Student: The target is a diphthamide synthase domain-containing protein from Chloroflexota.

Target sequence: MTEYAASWSGGKDSCFAYWKATSQGLKVSHLLNFINADSTKSMSHGLDSKLIALQAQAMGLPILQQKVTWETYEAAFKDAIAKLKLKGITGLVTGDIYLQEHKDWIDRVCGEVGVKALLPLWKIDSAVLLNDFIDAGFKAVIVSVKAKFLGKEWLGRQLDKKLASELGQLGVDVCGEAGEFHTFVYDGPSFKEPVKIGSTAVISRNDHWTLNIKEYTLG

Starting minibinder: MTAEELREAMQEDFDERLEKAVARVPGGSGFSRRIADAYIETLKSVLEDFREAYEEFGNEDLDEEQFEKVMEQFRPFKLFELRMASQN

Predicted complex (target, then binder):
């Protein structure tokens, strides 16, 4: 039986890719998250690496958090996979949906290190993905918006069908495939217990409004 | 120009071109995917232009092998960054 790790951002797409894989009976036993070597922040979304670790704990899954730099990112990816292979991992689930260049990179690098790549969300319509994510019972909040497209009033809102409808009415891609918004998943069918979000603050970072989640616990 | 300076120059040029390309992307259905396509096209143009500049003028600090190493690192890292930003 092939044993998988799931590429992990903390947001809805990587989480839904994980869920689809496990719902098909695949064994996904580890999460793989990349963090910026110059900070405690995830390379994805800028979420605090400790928050992502707590999320993994809430799901009852071990997580490998691999540090990367500009110069080392591909080597770091291969090193992370080598560590996972020592634990019996021979496959990688990713939440890639659309860009062929991303699929080509994943296929090449996974091939070079001898692991199978699985992309459960590949080419599925964005509205279908979001609707199915919500219908599966996942709970997520908006934690980042690109200021050019969305105002800071969107931060902290729950990703439900009302919010999805509002995004559609604005002409924004409801899945945020170009980074128009980012999410944090705090509860759902894959969770043993929720991540409880405490105090937050809105900050401006580059071209984004970001919800800095300052306090968080299990339960 | 050192390898670090070249990478920074490419990054700056990429950011500037991407901003202009994004400004021209029509709204409506498929907008996010057109933004991603603009990113990919911008990346190709930056790589092409820097290769053409090297072919014409060379580089005081980098021989061809060293130059190509920077180019080969830049493209996949920008794709990696886009992937991280796109994985919602």
């Amino acid at each position: 039986m092939t044993e998988y790790a799931a590429s992990w951002s903390g947001g809805k797409d990587s989480c839904f890719a994980y869920w689809k894989a496990t719902s098909q009976g695949l064994k996904v036993s580890h999460l793989l998250n990349f963090i910026n070597a110059d900070s405690t922040k995830s390379m994805s979304h800028g979420l605090d690496s400790k928050l992502i670790a707590l999320q993994a704990q809430a799901m009852g899954l071990p997580i490998l958090q691999q540090k990367v730099t500009w110069e080392t990112y591909e080597a770091a990816f291969k090193d992370a996979i080598a560590k996972l292979k020592l634990k019996g991992i021979t496959g990688l689930v990713t939440g890639d949906i659309y860009l062929q260049e991303h699929k080509d990179w994943i296929d090449r690098v996974c091939g070079e290190v001898g692991v199978k790549a699985l992309l459960p969300l590949w080419k599925i319509d964005s509205a279908v993905l979001l609707n199915d994510f919500i219908d599966a019972g996942f709970k997520a909040v908006i934690v980042s918006v690109k200021a050019k497209f969305l105002g800071k009033e969107w931060l902290g809102r729950q990703l439900d069908k009302k919010l999805a409808s509002e995004l559609g009415q604005l002409g924004v891609d409801v899945c945020g495939e170009a980074g128009e918004f980012h999410t944090f998943v705090y509860d759902g069918p894959s969770f043993k217990e929720p991540v409880k979000i405490g105090s937050t603050a809105v900050i401006s970072r580059n071209d984004h409004w970001t919800l800095n989640i300052k306090e968080y616990t299990l339960g | 120009m050192t390898a670090e300076e070249l990478r920074e120059a490419m990054q700056e040029d990429f950011d500037e071109r991407l901003e202009k390309a994004v400004a021209r992307v029509p709204g409506g259905s498929g907008f996010s995917r057109r933004i991603a396509d603009a990113y990919i096209e911008t990346l190709k143009s930056v790589l092409e232009d820097f290769r053409e500049a090297y072919e014409e003028f060379g580089n005081e600090d980098l021989d061809e092998e060293q130059f190509e190493k920077v180019m080969e690192q830049f493209r996949p890292f920008k794709l990696f960054e886009l992937r991280m930003a796109s994985q919602n």

Tutor: All structures and outcomes here are computed predictions, not measurements.

Student: Would the binder mutations F31→Q, P76→A, R83→M and M84→Q likely compromise its hold on the target?

Tutor: Yes, a weaker hold is predicted. Methionine cannot keep R83's salt bridge to target D96, and glutamines replace the hydrophobic side chains against target F149 and M43. With no reliable pose, the cause stays uncertain.

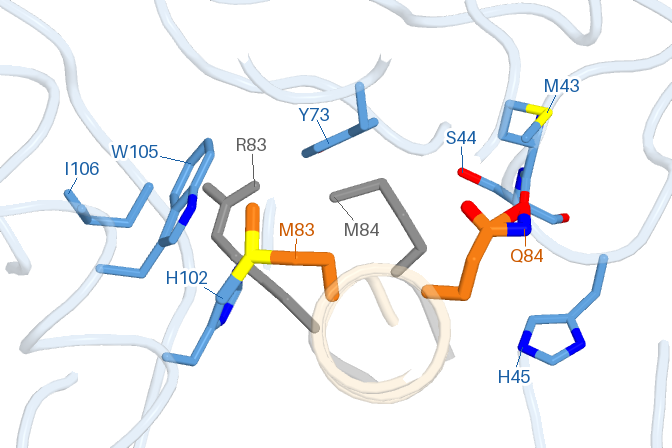
R83→M and M84→Q near target M43 and H102, with old side chains gray, new ones orange and target residues blue. Throughout, dashed lines are the polar contacts of just the one model drawn; the text counts only contacts that most of the models share.

Student: Briefly: S32→R, R33→T, P76→F and R83→H, and binding?

Tutor: No appreciable effect is predicted, so the start remains the running best. Binder position 33 loses its salt bridge to target E177, while R32 gains one to target D173. Binder F76 reaches target W105, and H83 hydrogen-bonds to target D96. Gains may offset losses.

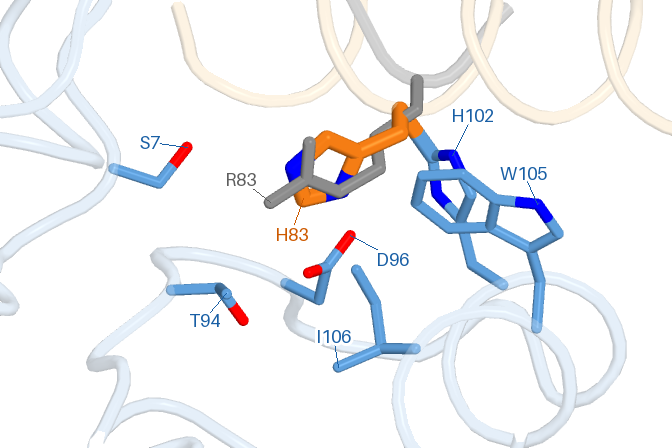
R83→H near target D96, H102 and I106.

Student: Claim: the candidate with D37→V, R83→Y, A85→Y and Q87→S binds about as well as the running best. True or false?

Tutor: False; it is predicted to bind far worse. No dependable pose emerges, but valine cannot reproduce D37's hydrogen bond to target Y98, nor tyrosine R83's salt bridge.

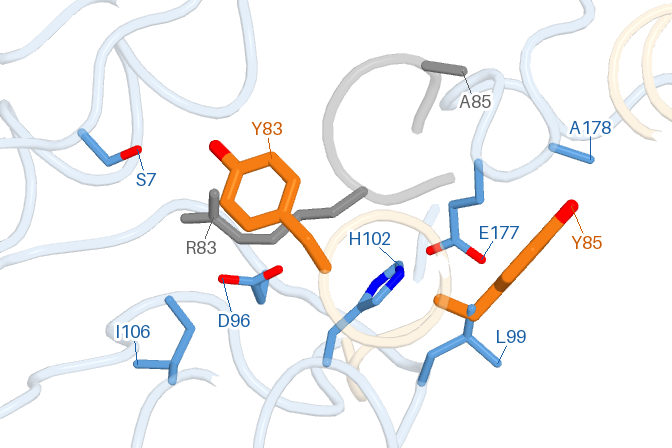
R83→Y and A85→Y, laid onto the earlier pose, near target D96, H102 and E177.

Student: Say whether S32→N, A36→D, L79→N and A85→Q hurt or help binding.

Tutor: They hurt predicted binding badly, and the pose is unresolved. Binder A36 lies against target L99, where burying a charge could be costly.

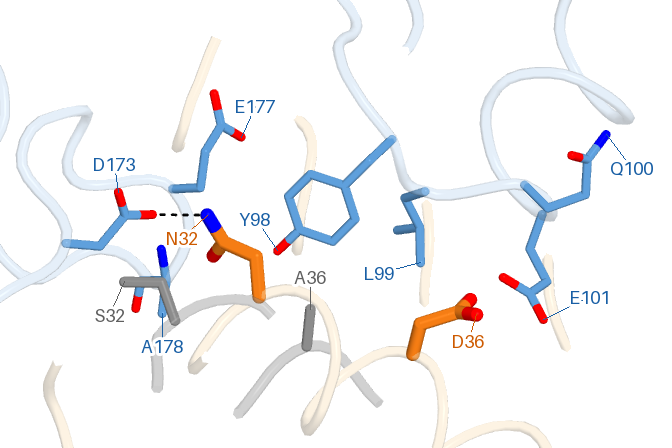
S32→N and A36→D near target L99, D173 and E177.

Student: How is the thermodynamic favourability of binding affected by F77→M and R83→F?

Tutor: It is predicted to rise sharply, making this the running best. In the binder's third helix, F83 trades the salt bridge for packing against target L99, E101, H102 and W105, suggesting that this patch suits an aromatic ring. M77 keeps contact with target W70 but leaves target Y73. Neither mutation can take sole credit.

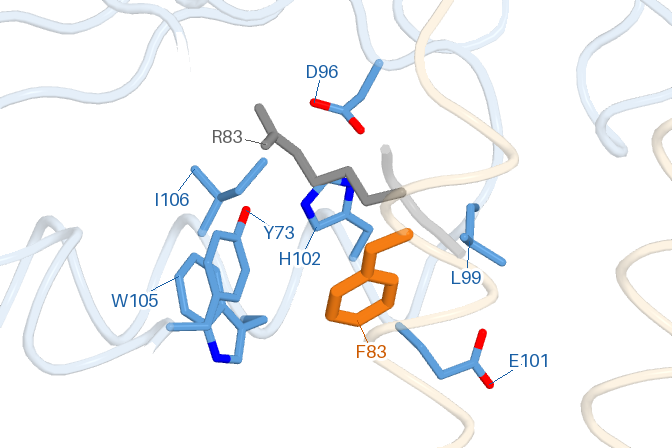
R83→F near target L99, H102 and W105.

Student: Would G30→P, R33→P, F83→M and S86→L likely compromise the hold?

Tutor: Yes, the modelled hold weakens greatly. Of F83's partners, methionine retains only target H102. Proline may also distort the binder's second helix, where neighbouring S32 loses target D173 and E177.

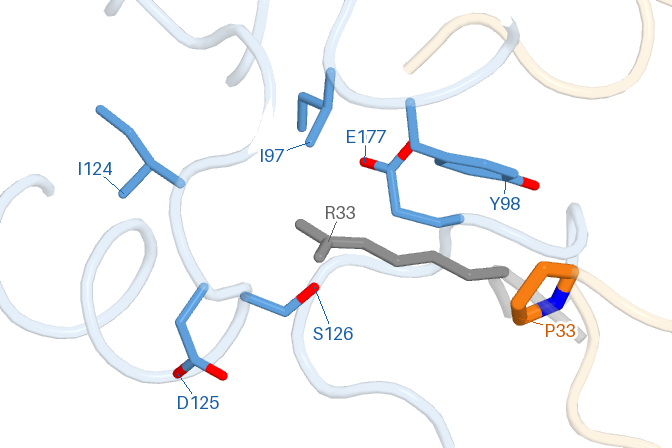
R33→P near target Y98, S126 and E177.

Student: Briefly: I35→R, M77→K, F80→Y and S86→K, and binding?

Tutor: Predicted binding improves, and all four carry forward. Binder R35 pairs with target E180 and lies against target F149, despite the nearby positive charge of target K146. Y80 extends its packing to target V68 and T69, K77 stays on target W70, and K86 settles against target L99.

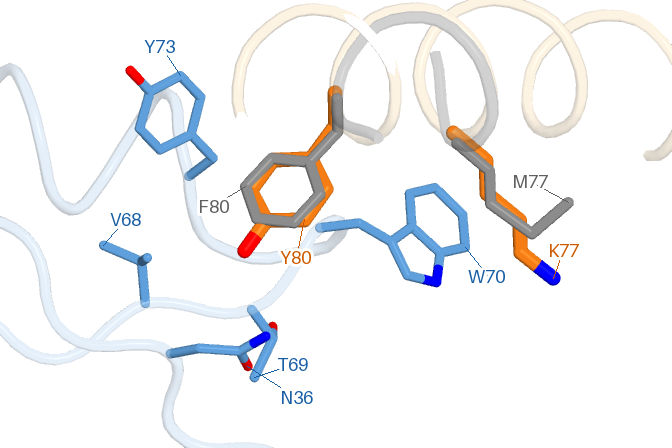
F80→Y and M77→K near target T69, W70 and Y73.

Student: Claim: adding K20→R, R33→E, A36→L and P76→I leaves binding about equal. True or false?

Tutor: False; this candidate is predicted to bind better and becomes the running best. Where A36 meets only target Y98, leucine also reaches target L99, E177 and A178, and I76 rests against target W70. Fuller packing may outweigh R33's lost polar contacts, especially as binder K86 takes over the salt bridge to target E177. Binder R20 makes no lasting contact.

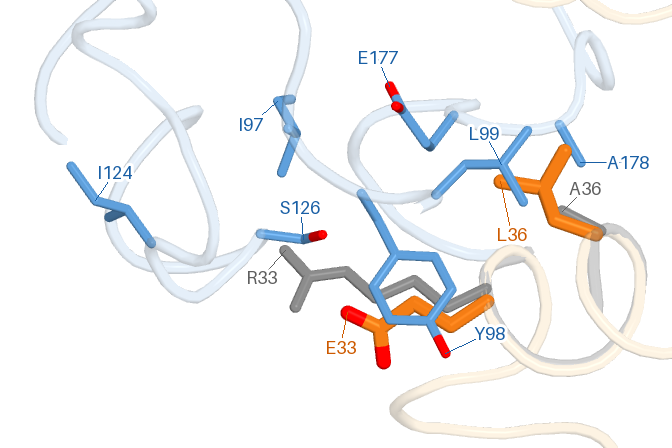
R33→E and A36→L near target Y98, L99 and E177.

Student: Say whether F31→I, S32→D, R35→E and N88→H hurt or help.

Tutor: They are predicted to hurt greatly. The binder's terminal N88 hydrogen-bonds to target S9, D13, S14, F181 and T183, whereas histidine only grazes that site. Binder D32 and E35 bring negative charge toward target E180, plausibly a poor match, although E35 pairs with target K146.

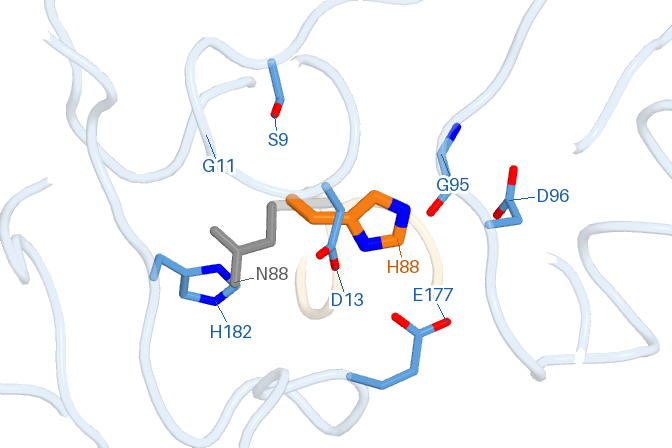
N88→H near target S9, D13 and H182.

Student: How do Q73→R, Y80→R, L82→F and A85→L affect the favourability of binding?

Tutor: It falls steeply in the prediction, with no trustworthy pose. Removing Y80's ring from target W70 and Y73 may contribute, as may crowding by the larger side chains at 82 and 85.

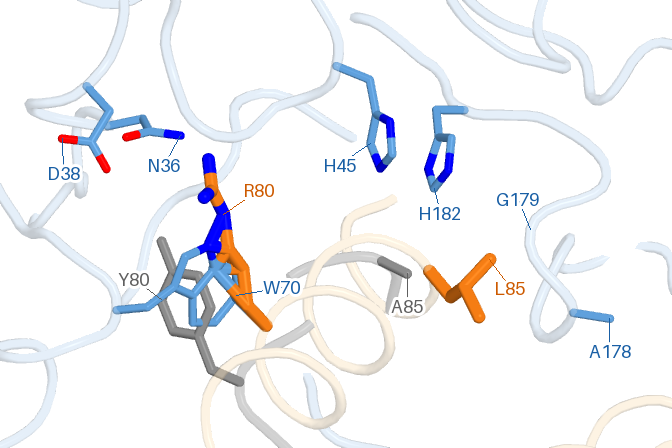
Y80→R and A85→L near target W70 and H182.

Student: Would L36→A and Y80→F likely compromise the hold?

Tutor: Yes, it is expected to loosen. Alanine only brushes target Y98 and L99, and binder D37 loses its hydrogen bond to the former. F80 keeps its aromatic partners, exchanging target T69 for M43. Lost leucine packing seems the likelier cause, but it is not isolated.

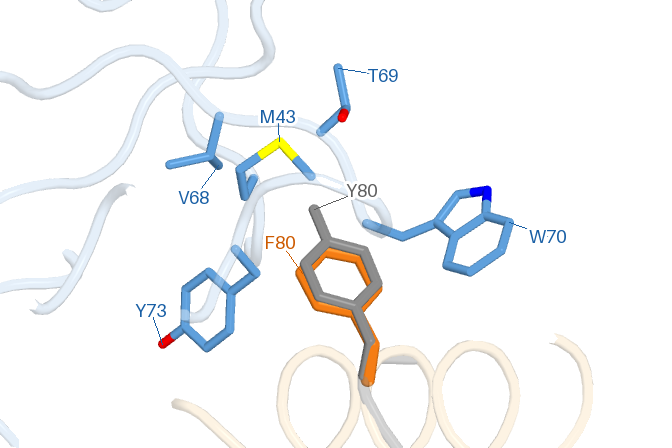
Y80→F near target M43, T69 and W70.

Student: Briefly: K86→S and Q87→E, and binding?

Tutor: Essentially no predicted effect, so the running best stays. E87 keeps the backbone hydrogen bond to target H182. Serine gives up K86's salt bridges to target D96 and E177, so these appear dispensable here, perhaps because binder F83 regains some packing.

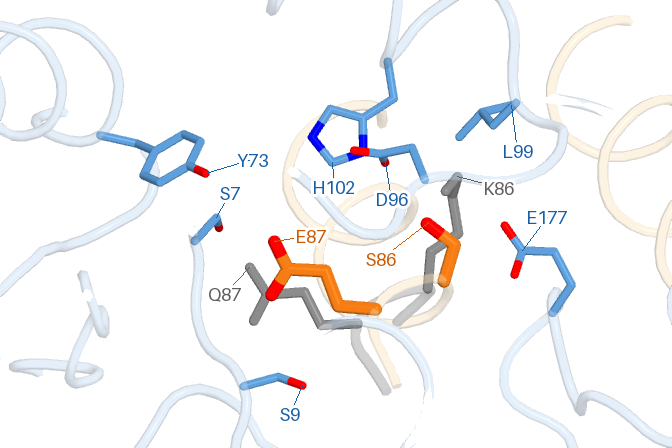
Q87→E and K86→S near target D96, H102 and E177.

Student: Claim: the candidate with S32→L and F83→G binds about as well as the running best. True or false?

Tutor: False; its computed binding is far worse and its placement uncertain. Leucine lacks the hydroxyl of S32, which hydrogen-bonds to target E177 and E180. Glycine removes the ring against target H102 and W105 and may destabilise the helix.

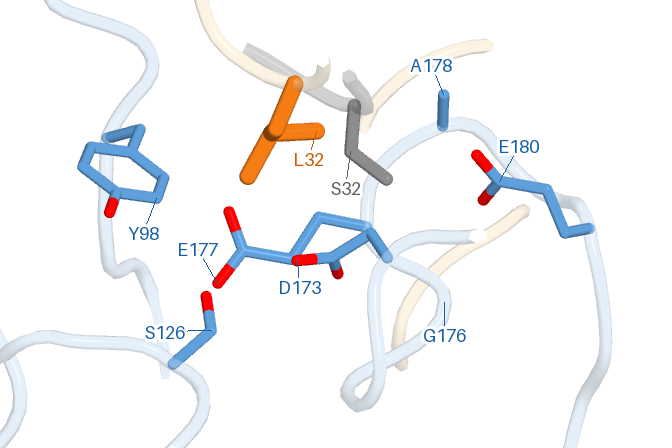
S32→L near target D173, E177 and E180.

Student: Say whether E33→Q, R35→I, Y80→F and F83→R hurt or help.

Tutor: They hurt predicted binding. Binder I35 loses target F149 and E180, F80 loses target T69, and Q33 stays on target Y98. R83 leaves target W105 and pairs with target D96 in place of binder K86, so that salt bridge may add little.

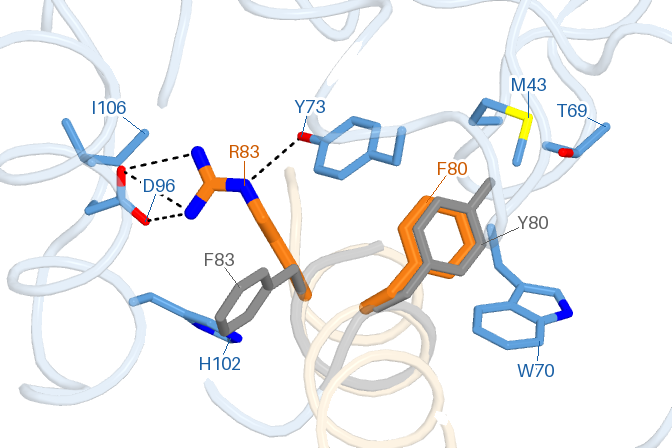
Y80→F and F83→R near target Y73, D96 and H102.

Student: How is the favourability of binding affected by F31→Y, D37→N, F83→L and A85→S?

Tutor: It is predicted to drop a long way. Binder N37 lets go of target Y98, L83 misses target W105, and R35 loses its salt bridge. Y31 and S85 preserve their predecessors' contacts, and new hydrogen bonds to target D173 apparently fail to compensate.

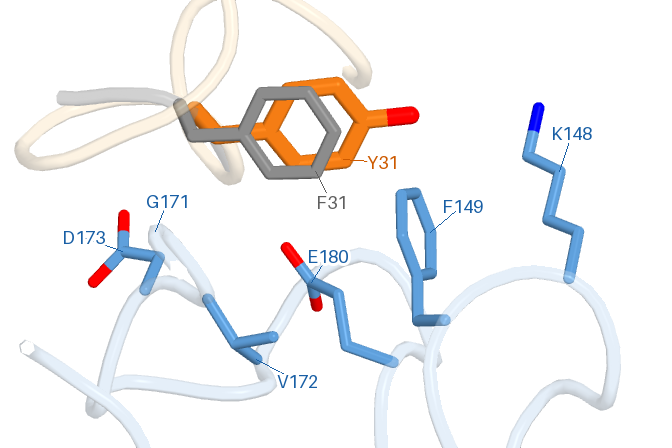
F31→Y near target F149, D173 and E180.

Student: Would F31→H, L36→M, I40→K and F83→Q likely compromise the hold?

Tutor: Yes, severely, according to the prediction. No pose is reliable, but more polar side chains at 31, 40 and 83 plausibly spoil packing against target F149, L99 and W105, respectively.

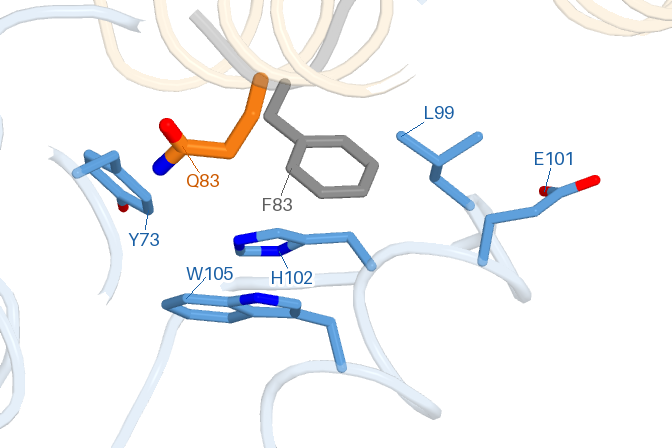
F83→Q near target H102 and W105.

Student: Which design is best overall?

Tutor: The eighth candidate, predicted to bind far better than the start. It carries K20→R, R33→E, I35→R, A36→L, P76→I, F77→K, F80→Y, R83→F and S86→K.

Its sequence: MTAEELREAMQEDFDERLERAVARVPGGSGFSERRLDAYIETLKSVLEDFREAYEEFGNEDLDEEQFEKVMEQFRIKKLYELFMAKQN

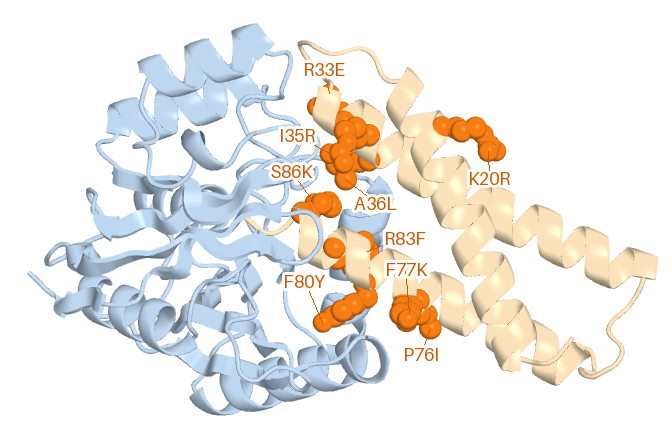
The final complex, with the target pale blue, the binder pale orange and side chains that differ from the start as orange spheres.

Student: What does this target want from a binder?

Tutor: The predictions favour hydrophobic and aromatic packing: binder F31 on target F149, L36 on target Y98 and L99, I76 and Y80 around target W70, and F83 against target H102 and W105. They also favour specific polar partners: binder S32 and R35 at target E180, D37 at target Y98, and the terminal N88 in its web of hydrogen bonds. Binder positions 33, 77, 86 and 87 look more tolerant.

They disfavour stripping the rings from binder positions 80 and 83, placing acids at 32, 35 or 36, putting proline in the second helix, and replacing N88. Since the mutations always come in groups, each single-position preference is an inference.